# Reshaping a nanobody interface on a CRISPR-associated endoribonuclease

The target is a CRISPR-associated endoribonuclease from Bacteroidota, possibly a single domain of it. The nanobody covers one face of a helix and the loops and strands beside it, a surface that mixes aromatic patches with charged side chains. All structures and binding effects described here are computed, not measured.

Target sequence: MRFKLILIIDRNTKGDRIPLNYQYAASSLIYRILSNSGSEFSSWLHENGFQDDQRRFKLFTFSRLFMPRYSIEGPYLKILSNTVEWYISFLPDRSTQEFVQGLFREQSFELGDRRANIRFRVQSVEMLPSPVFTETMVFETLSPACIVRQEDDGSEKYISPDHPDATDIVRLNLLNKYRAFYGHDFPEERFPFYLRALTKPRSSLIAIKEGTPQESKIRGFMCRFELTAPLELVKIMYETGLGSKNSQGFGMSEDATNR

Starting nanobody: QVQLVESGGGVVQAGGSLRLSCAASGSKFGIFTMAWYRQAPGNVRRLVAAISVIYGIKNYEDSVRGRFTISRDNAENTVSLQMNSLKPEDTAIYYCNVWKVTDDGDKSYNSWGQGTQVTVSS

The predicted pose of the binder on its target:
């Protein structure tokens, strides 16, 4: 279930700049909005998924902020246009679709830090129609994809979508998402599965928990890619994102098969 | 670390009912599914019923659909299996299962109970 938000900058209350590394703050904002709704979904998220800062494996993702005009001023993004587009995608059941859409209507929120923040108002929330899923589709990233390879020494490496190991890592990630949602393993042991980068991936370094002792730097990649997989795994990738750390704003992708 | 304590197994006549219960204790973070599996003599352990903790989606093996009901109590973090219209083919060791996933979704592991015997006599 995918939503397009149109945000308006309220220039009368705050400034026109946010940190260039706004992704972690955007993730925290989504969690606060969902947790503060007082709803059955908010209560579920609080009890099962939002109770611990370490529990980041959730079945949703979001895009970068898109705007017609901006400038970069050192570590800050200055937004020059009046509106911003933002996309958020969830893998919820049917009953939560209307609920999630209602949560983002008429919301007003601040995004940024103490030195630079913007107050946004949600002008509109549109539920986007799903594409016709096929077992081979082309996608384009709307936020950096994070593909994590665990090393023998316990460290993590962030690998490119065109790395030879990327296909198997993404496959395992989608199978884990399937079981997390359906409660049982994917029924087939063998099936066609391929991840192929169609453009040279461009890396971005994203700071998480910046300014705290738990600060980390995560490398994600923007590219156009082809995915071959069973229909349900393609659908799960579309709704939750490519790779890991999706609820922190990684791996949201759009259908690009006709482009 | 999750510790699983099963109860409710036993011997029952065909057509009878049993209710299995499983309490999960210890670290509950990262639990995404709770399930019942069974293993008949000479066979592999197979899924009987599962529930997605986050989404509440329930799944059943075809042979038990309509006869067995899985349920979860959020407050006590227990999973139960109501087994009705029992058949001799349902005779097996029944295992409670909890499945956990790391924050990155790249590692998962299962925790298992000790198992409880269910015997359905004809």
């Amino acid at each position: 279930m995918r939503f397009k938000l149109i945000l308006i900058i309220d220039r009368n209350t705050k400034g026109d700049r946010i940190p260039l590394n706004y992704q972690y703050a955007a993730s925290s904002l989504i969690y606060r909005i969902l947790s503060n709704s007082g709803s059955e979904f908010s209560s579920w998220l609080h009890e099962n998924g939002f109770q611990d800062d370490q529990r980041r494996f959730k079945l949703f993702t979001f895009s970068r902020l898109f705007m017609p005009r901006y400038s970069i001023e050192g570590p800050y993004l200055k937004i020059l246009s009046n509106t911003v587009e933002w996309y958020i995608s969830f893998l919820p059941d049917r009953s939560t679709q209307e609920f999630v859409q209602g949560l983002f209507r008429e919301q007003s929120f601040e995004l940024g830090d103490r030195r630079a923040n913007i107050r946004f108002r949600v002008q509109s929330v549109e539920m986007l129609p799903s594409p016709v899923f096929t077992e081979t589709m082309v996608f384009e990233t709307l936020s950096p994809a994070c593909i994590v390879r665990q090393e023998d020494d316990g460290s993590e490496k962030y690998i490119s979508p065109d790395h030879p190991d990327a296909t198997d890592i993404v496959r395992l990630n989608l199978l884990n998402k399937y079981r997390a949602f359906y409660g049982h393993d994917f029924p087939e042991e063998r099936f066609p599965f391929y991840l192929r980068a169609l453009t040279k991936p461009r890396s971005s370094l994203i700071a998480i928990k910046e300014g705290t002792p738990q600060e980390s730097k995560i490398r994600g990649f923007m590219c156009r890619f082809e995915l071959t997989a069973p229909l349900e795994l393609v659908k799960i990738m579309y709704e939750t994102g490519l790779g890991s750390k999706n609820s922190q704003g990684f791996g949201m992708s759009e259908d690009a098969t006709n482009r | 670390q999750v510790q699983l304590v099963e109860s409710g197994g036993g011997v029952v006549q065909a057509g009878g009912s049993l209710r299995l219960s499983c309490a999960a204790s210890g670290s509950k973070f990262g639990i995404f599914t709770m399930a019942w599996y069974r293993q008949a003599p000479g066979n592999v352990r197979r899924l009987v019923a599962a529930i997605s903790v986050i989404y509440g989606i329930k799944n059943y093996e075809d042979s038990v659909r309509g006869r067995f009901t899985i349920s979860r109590d959020n407050a006590e973090n227990t999973v139960s299996l109501q087994m009705n219209s029992l058949k001799p083919e349902d005779t097996a060791i029944y295992y409670c299962n909890v499945w956990k996933v790391t924050d990155d979704g790249d590692k998962s592991y299962n925790s298992w109970g000790q198992g409880t015997q269910v015997t359905v006599s004809s």

Numbering runs sequentially along each chain, without an antibody scheme. The target's helix presents N176, R179, A180, F181 and Y182, with F57 and L59 on a nearby loop. The nanobody's CDR1 and CDR2 cover the helix end and that loop, while CDR3 extends to the target's Q150, E156 and K245.

Every swap is in the nanobody. Each mutant is built from and compared with the template, the best design so far.

## 1. V53H + D104T

With V53H + D104T, predicted binding is far weaker. In the template, V53 of CDR2 only grazes the target's N48. D104 of CDR3 forms a salt bridge with the target's K245 and a backbone hydrogen bond to S244, though it lies near the like-charged E156. Threonine cannot keep that bridge, and histidine adds bulk, but the mutant has no reliable pose to show which matters.

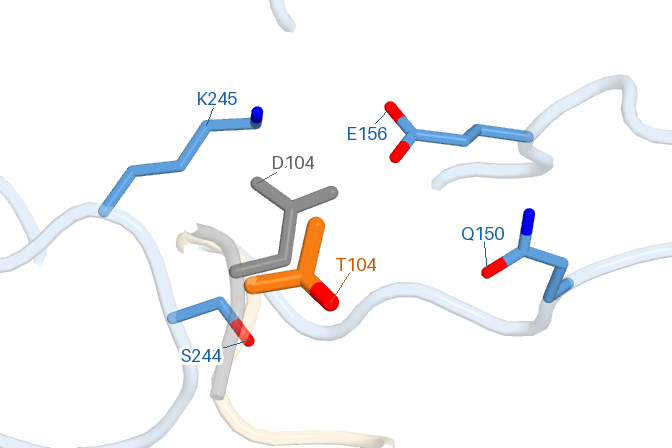
D104T near the target's Q150, E156, S244 and K245, with the old side chain gray, the new one orange and target residues blue. Only one of the repeated predictions is pictured each time, with dashes for its possible hydrogen bonds; some don't hold up in repeat predictions, and the text doesn't count them.

## 2. I31V + D103N

I31V + D103N leaves predicted binding about the same. Neither isoleucine nor valine at CDR1 position 31 touches the target steadily, and CDR3 position 103 gives up its packing against the target's R55. The pose shifts: the nanobody's S108 gains a hydrogen bond to the target's N176, while its F32 leaves A180 and its D104 leaves S244. These changes may offset one another, and the template stays.

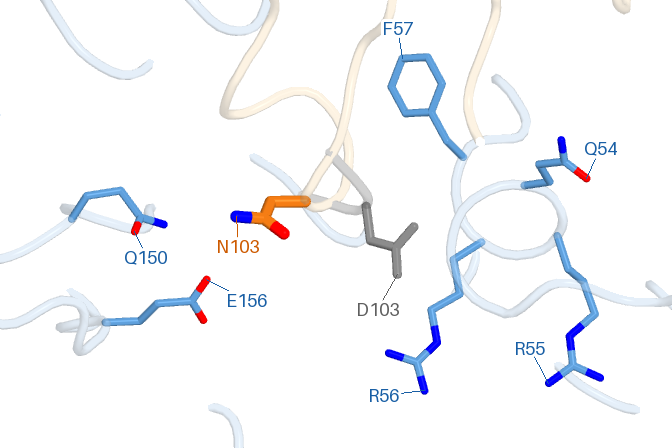
D103N with the target's R55, R56, F57 and E156.

## 3. I31T

The I31T mutant is less likely to bind, by the model. Position 31 still makes no steady contact, but the pose moves. The nanobody's F32 loses the target's F57 and A180, and its S52 loses a hydrogen bond to the A180 backbone. New packing by its I54 and D104 apparently fails to compensate. Since valine was tolerated alongside D103N, threonine's polarity may unsettle CDR1.

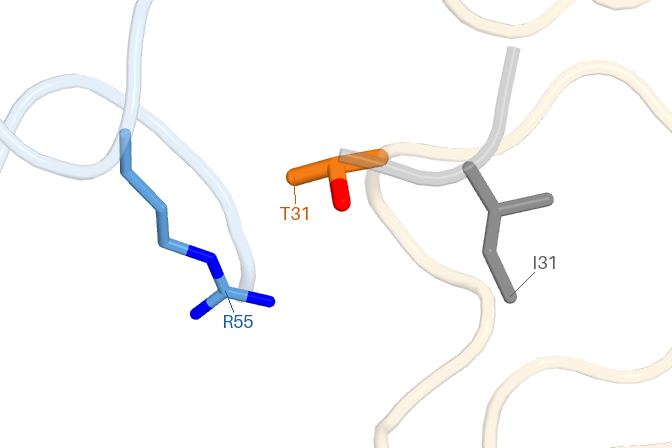
I31T and the target's R55.

## 4. T33V

T33V is predicted to boost binding. In CDR1, T33 rests against the target's G183; valine keeps this contact and adds R179. The nanobody's Y55 also reaches the target's A180, although its N97 loses a hydrogen bond to R179. Replacing a hydroxyl with a methyl barely changes size, and probably suits the nonpolar stem of the arginine. This mutant becomes the template.

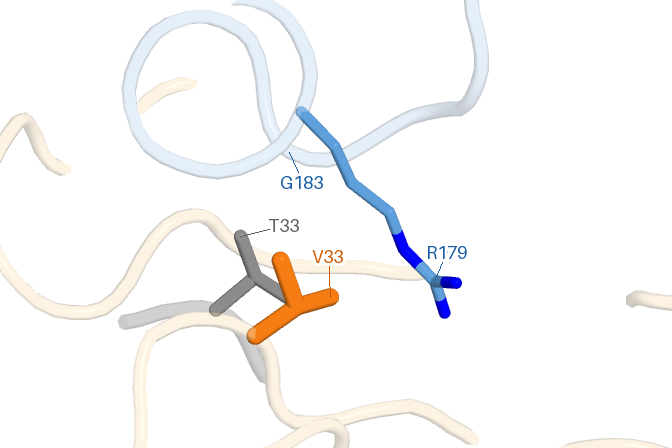
T33V beside the target's R179 and G183.

## 5. A50K

Predicted binding is much weaker after A50K. The small CDR2 alanine just brushes the target's G183, and with lysine the model finds no dependable pose. A long, charged side chain probably cannot fit so close to the target's backbone.

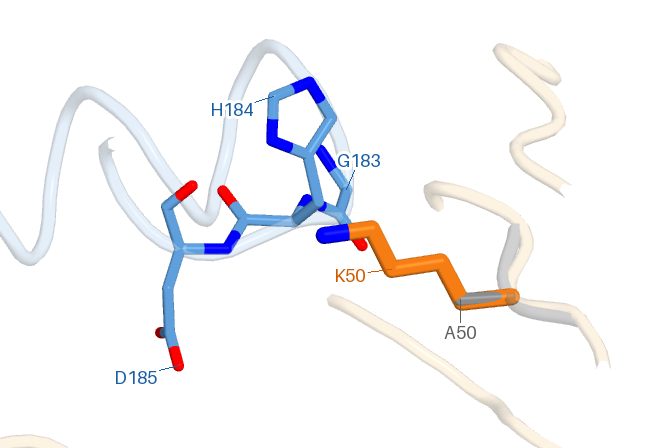
A50K laid onto the earlier pose, with the target's G183, H184 and D185.

## 6. Y55F + W99Y

Together, Y55F + W99Y are predicted to diminish binding. In CDR2, phenylalanine keeps the tyrosine's contacts with the target's L59, P92 and F181 but loses A180. In CDR3, Y99 still lies against the target's R179 and A180, while hydrogen bonds to N176 replace the tryptophan's packing there.

The nanobody's N97 and S108 gain hydrogen bonds too, so extra polar contacts do not guarantee a better design. Reduced packing may explain the result, but neither swap is isolated.

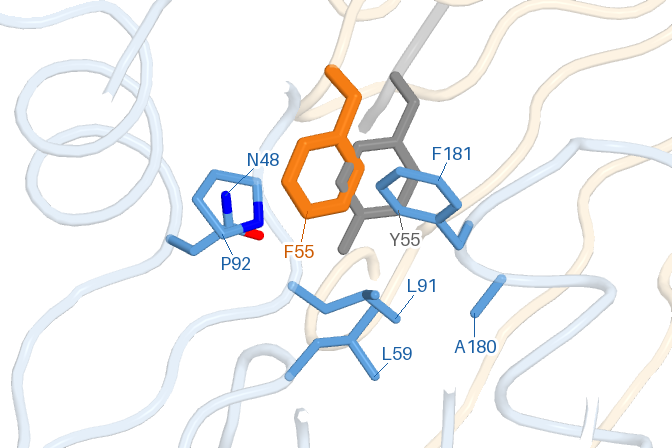
Y55F among the target's L59, P92, A180 and F181.

## 7. V33L + S52G

By the model, V33L + S52G is far less likely to bind. In the template, V33 fits against the target's R179 and G183, and S52 of CDR2 hydrogen-bonds to the backbone of A180 and F181. The mutant yields no trustworthy pose. Leucine may crowd the helix end, glycine removes the serine hydroxyl, and either could be responsible.

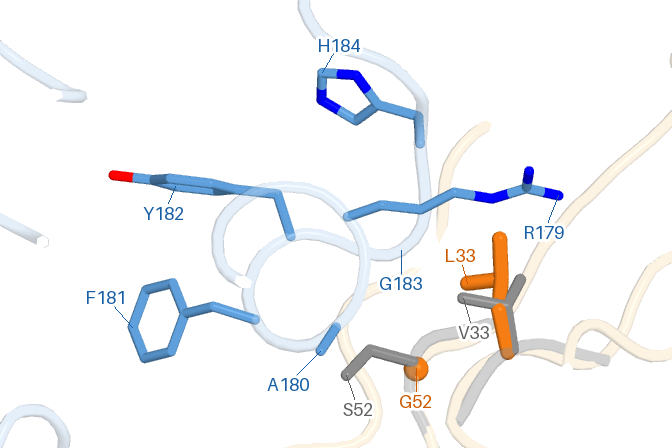
V33L + S52G laid onto the earlier pose, with the target's R179, A180, F181 and G183.

## 8. W99E

W99E on its own is predicted to diminish binding sharply. Tryptophan spreads over the target's N176, R179 and A180, whereas glutamate leaves no credible pose. Although an acid could in principle pair with R179, this position seems to need a broad ring against the helix.

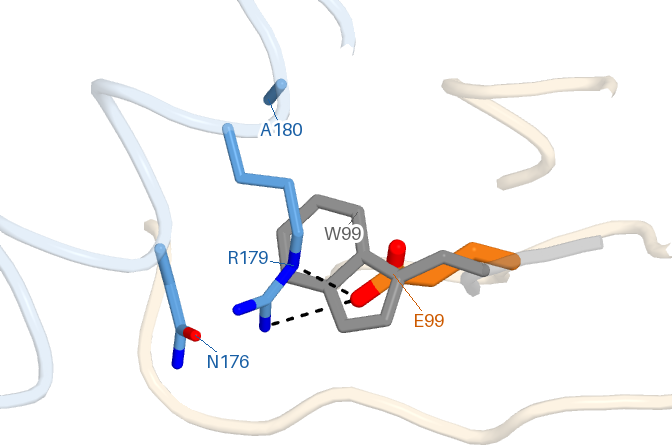
W99E with the target's N176, R179 and A180.

## 9. G105R

Predicted binding is essentially unchanged by G105R. The CDR3 glycine makes a backbone hydrogen bond to the target's N176; arginine instead packs against E156 and forms a salt bridge with it. The nanobody's D103 also pairs with the target's R56. Exposed salt bridges compete with water, which may explain why they bring no net gain. The template is kept.

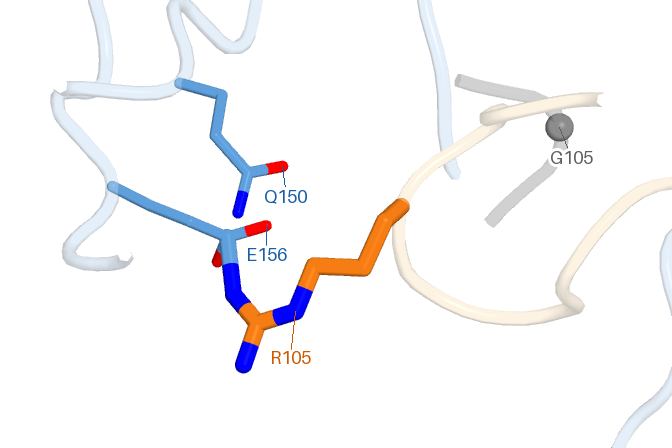
G105R near the target's Q150 and E156, with the old binder laid onto the new pose.

## 10. S52F + D104T

For S52F + D104T, predicted binding is far weaker. Phenylalanine puts a bulky ring where S52 bonds to the backbone of the target's A180 and F181. In this template, D104 packs against the target's K245 and makes a backbone hydrogen bond to N173. No reliable pose emerges. Both mutants carrying D104T fare badly, but each has a second swap, so its own effect remains unknown.

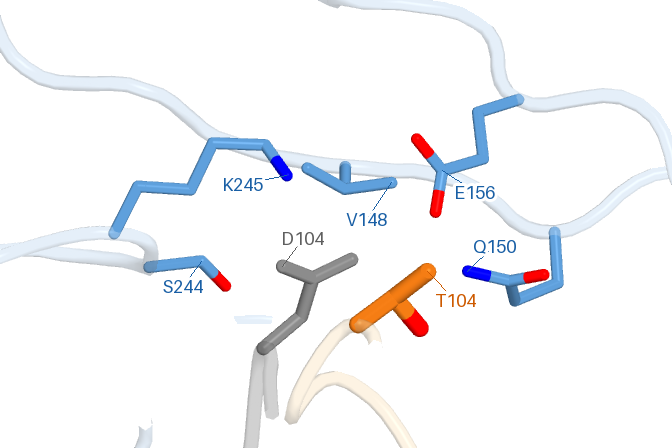
D104T laid onto the earlier pose, with the target's Q150, E156, S244 and K245.

## 11. N97V

N97V makes the nanobody much less likely to bind, by the model. N97, at the base of CDR3, only skims the target's R179 in this template, yet valine leaves no convincing pose. So slight a contact does not explain the size of the loss; the asparagine may help shape the loop.

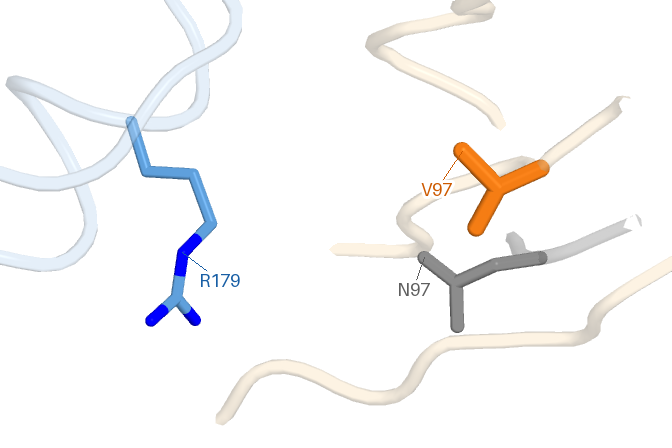
N97V beside the target's R179.

## 12. D103E

D103E makes little difference to predicted binding. Aspartate has no steady contact here, while the longer glutamate packs against the target's R55 and hydrogen-bonds to Q248. Together with the D103N mutant, this suggests a tolerant, peripheral position. D103 stays in the template.

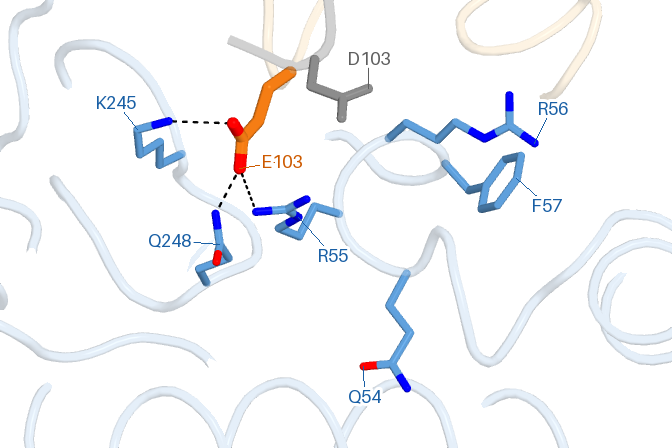
D103E with the target's R55, R56, K245 and Q248.

## 13. W99R + K107R

The pair W99R + K107R is predicted to diminish binding greatly, and no dependable pose remains. K107R conserves the charge of a CDR3 residue that lies against the target's Q150. W99R removes the ring from the helix and brings a positive charge near the target's R179. Given W99E, it is the likelier cause, though that is an inference.

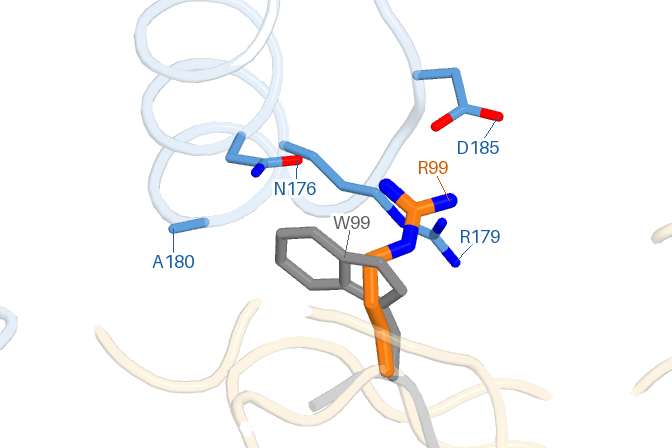
W99R laid onto the earlier pose, with the target's N176, R179, A180 and D185.

## 14. I54E

With I54E, predicted binding holds roughly level. The CDR2 isoleucine has no steady contact in this template, and glutamate only brushes the target's L59. The pose shifts, and the nanobody's D106 gains a hydrogen bond to the target's N173. The new charge can probably stay in contact with water. I54 is retained.

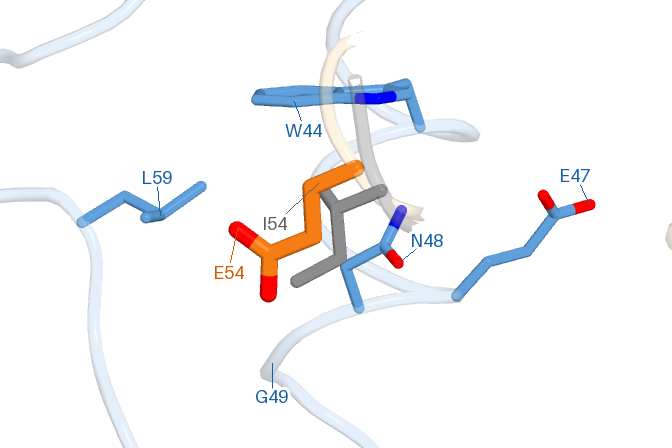
I54E near the target's W44, E47, N48 and L59.

## 15. T102V + G105F

Predicted binding is far stronger with T102V + G105F. CDR3 position 102 has no steady contact before or after. F105 keeps the backbone hydrogen bond to the target's N176 and packs against K58, L59, N176, K177 and A180. The nanobody's Y55 also gains the target's F57, its N97 bonds to R179 again, and its D104 forms a salt bridge with K58.

The ring appears to fill a space between helix and loop, whereas arginine at this position reached toward the target's E156. That makes G105F the likelier contributor, but T102V could help by shaping CDR3. Both swaps enter the template.

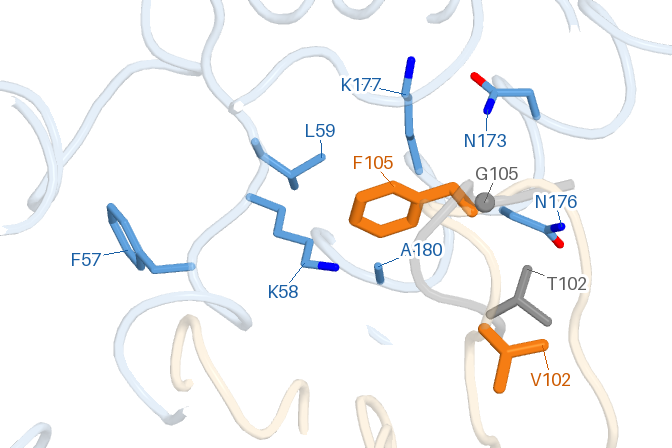
T102V + G105F with the target's K58, L59, N176, K177 and A180.

## 16. F29Y + I57L

F29Y + I57L neither boosts nor diminishes predicted binding appreciably. CDR1 position 29 trades glancing contacts with the target's Q51 and R56 for one with D53. In CDR2, leucine packs against the target's F181 and Y182 just as isoleucine does. These conservative swaps seem tolerated, and the template is unchanged.

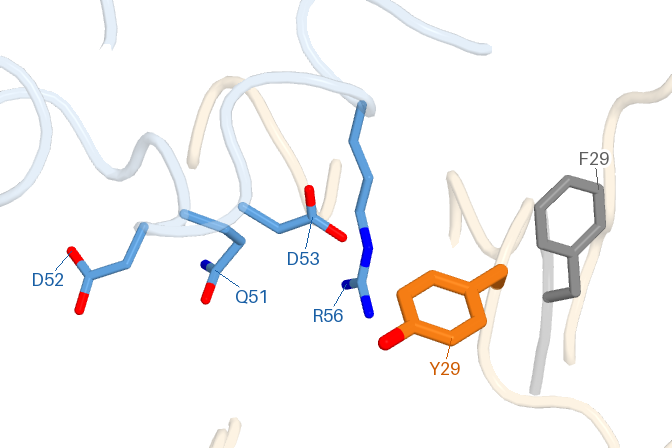
F29Y near the target's Q51, D52, D53 and R56.

## What this target wants

The best design is mutant 15, carrying T33V + T102V + G105F. Its modelled interface is confident, and its predicted binding is far stronger than that of the starting nanobody.

Final nanobody: QVQLVESGGGVVQAGGSLRLSCAASGSKFGIFVMAWYRQAPGNVRRLVAAISVIYGIKNYEDSVRGRFTISRDNAENTVSLQMNSLKPEDTAIYYCNVWKVVDDFDKSYNSWGQGTQVTVSS

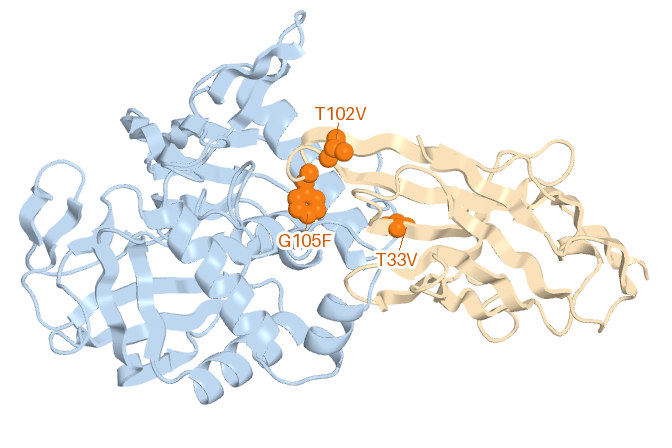
The final complex, with the target pale blue, the nanobody pale orange and side chains that differ from the start as orange spheres.

The predictions favor close, largely nonpolar packing along the target's helix from N176 to Y182. On the nanobody, that means tryptophan at 99, compact valine at 33 and phenylalanine at 105, the last tested only with V102. The nanobody's F32, Y55 and an aliphatic residue at 57 extend this cover.

Around that core, the model favors keeping the nanobody's polar anchors: S52 and N59 against the target's backbone, N97 and N110 at R179, and D104 between K58 and K245. Of these, only N97 is tested alone.

The predictions argue against charge at nanobody position 99, lysine at 50, threonine at 31 and valine at 97, and, less certainly, against resizing 33 or 52. Swaps at 29, 54 and 103 make little predicted difference, and added hydrogen bonds or salt bridges do not reliably help.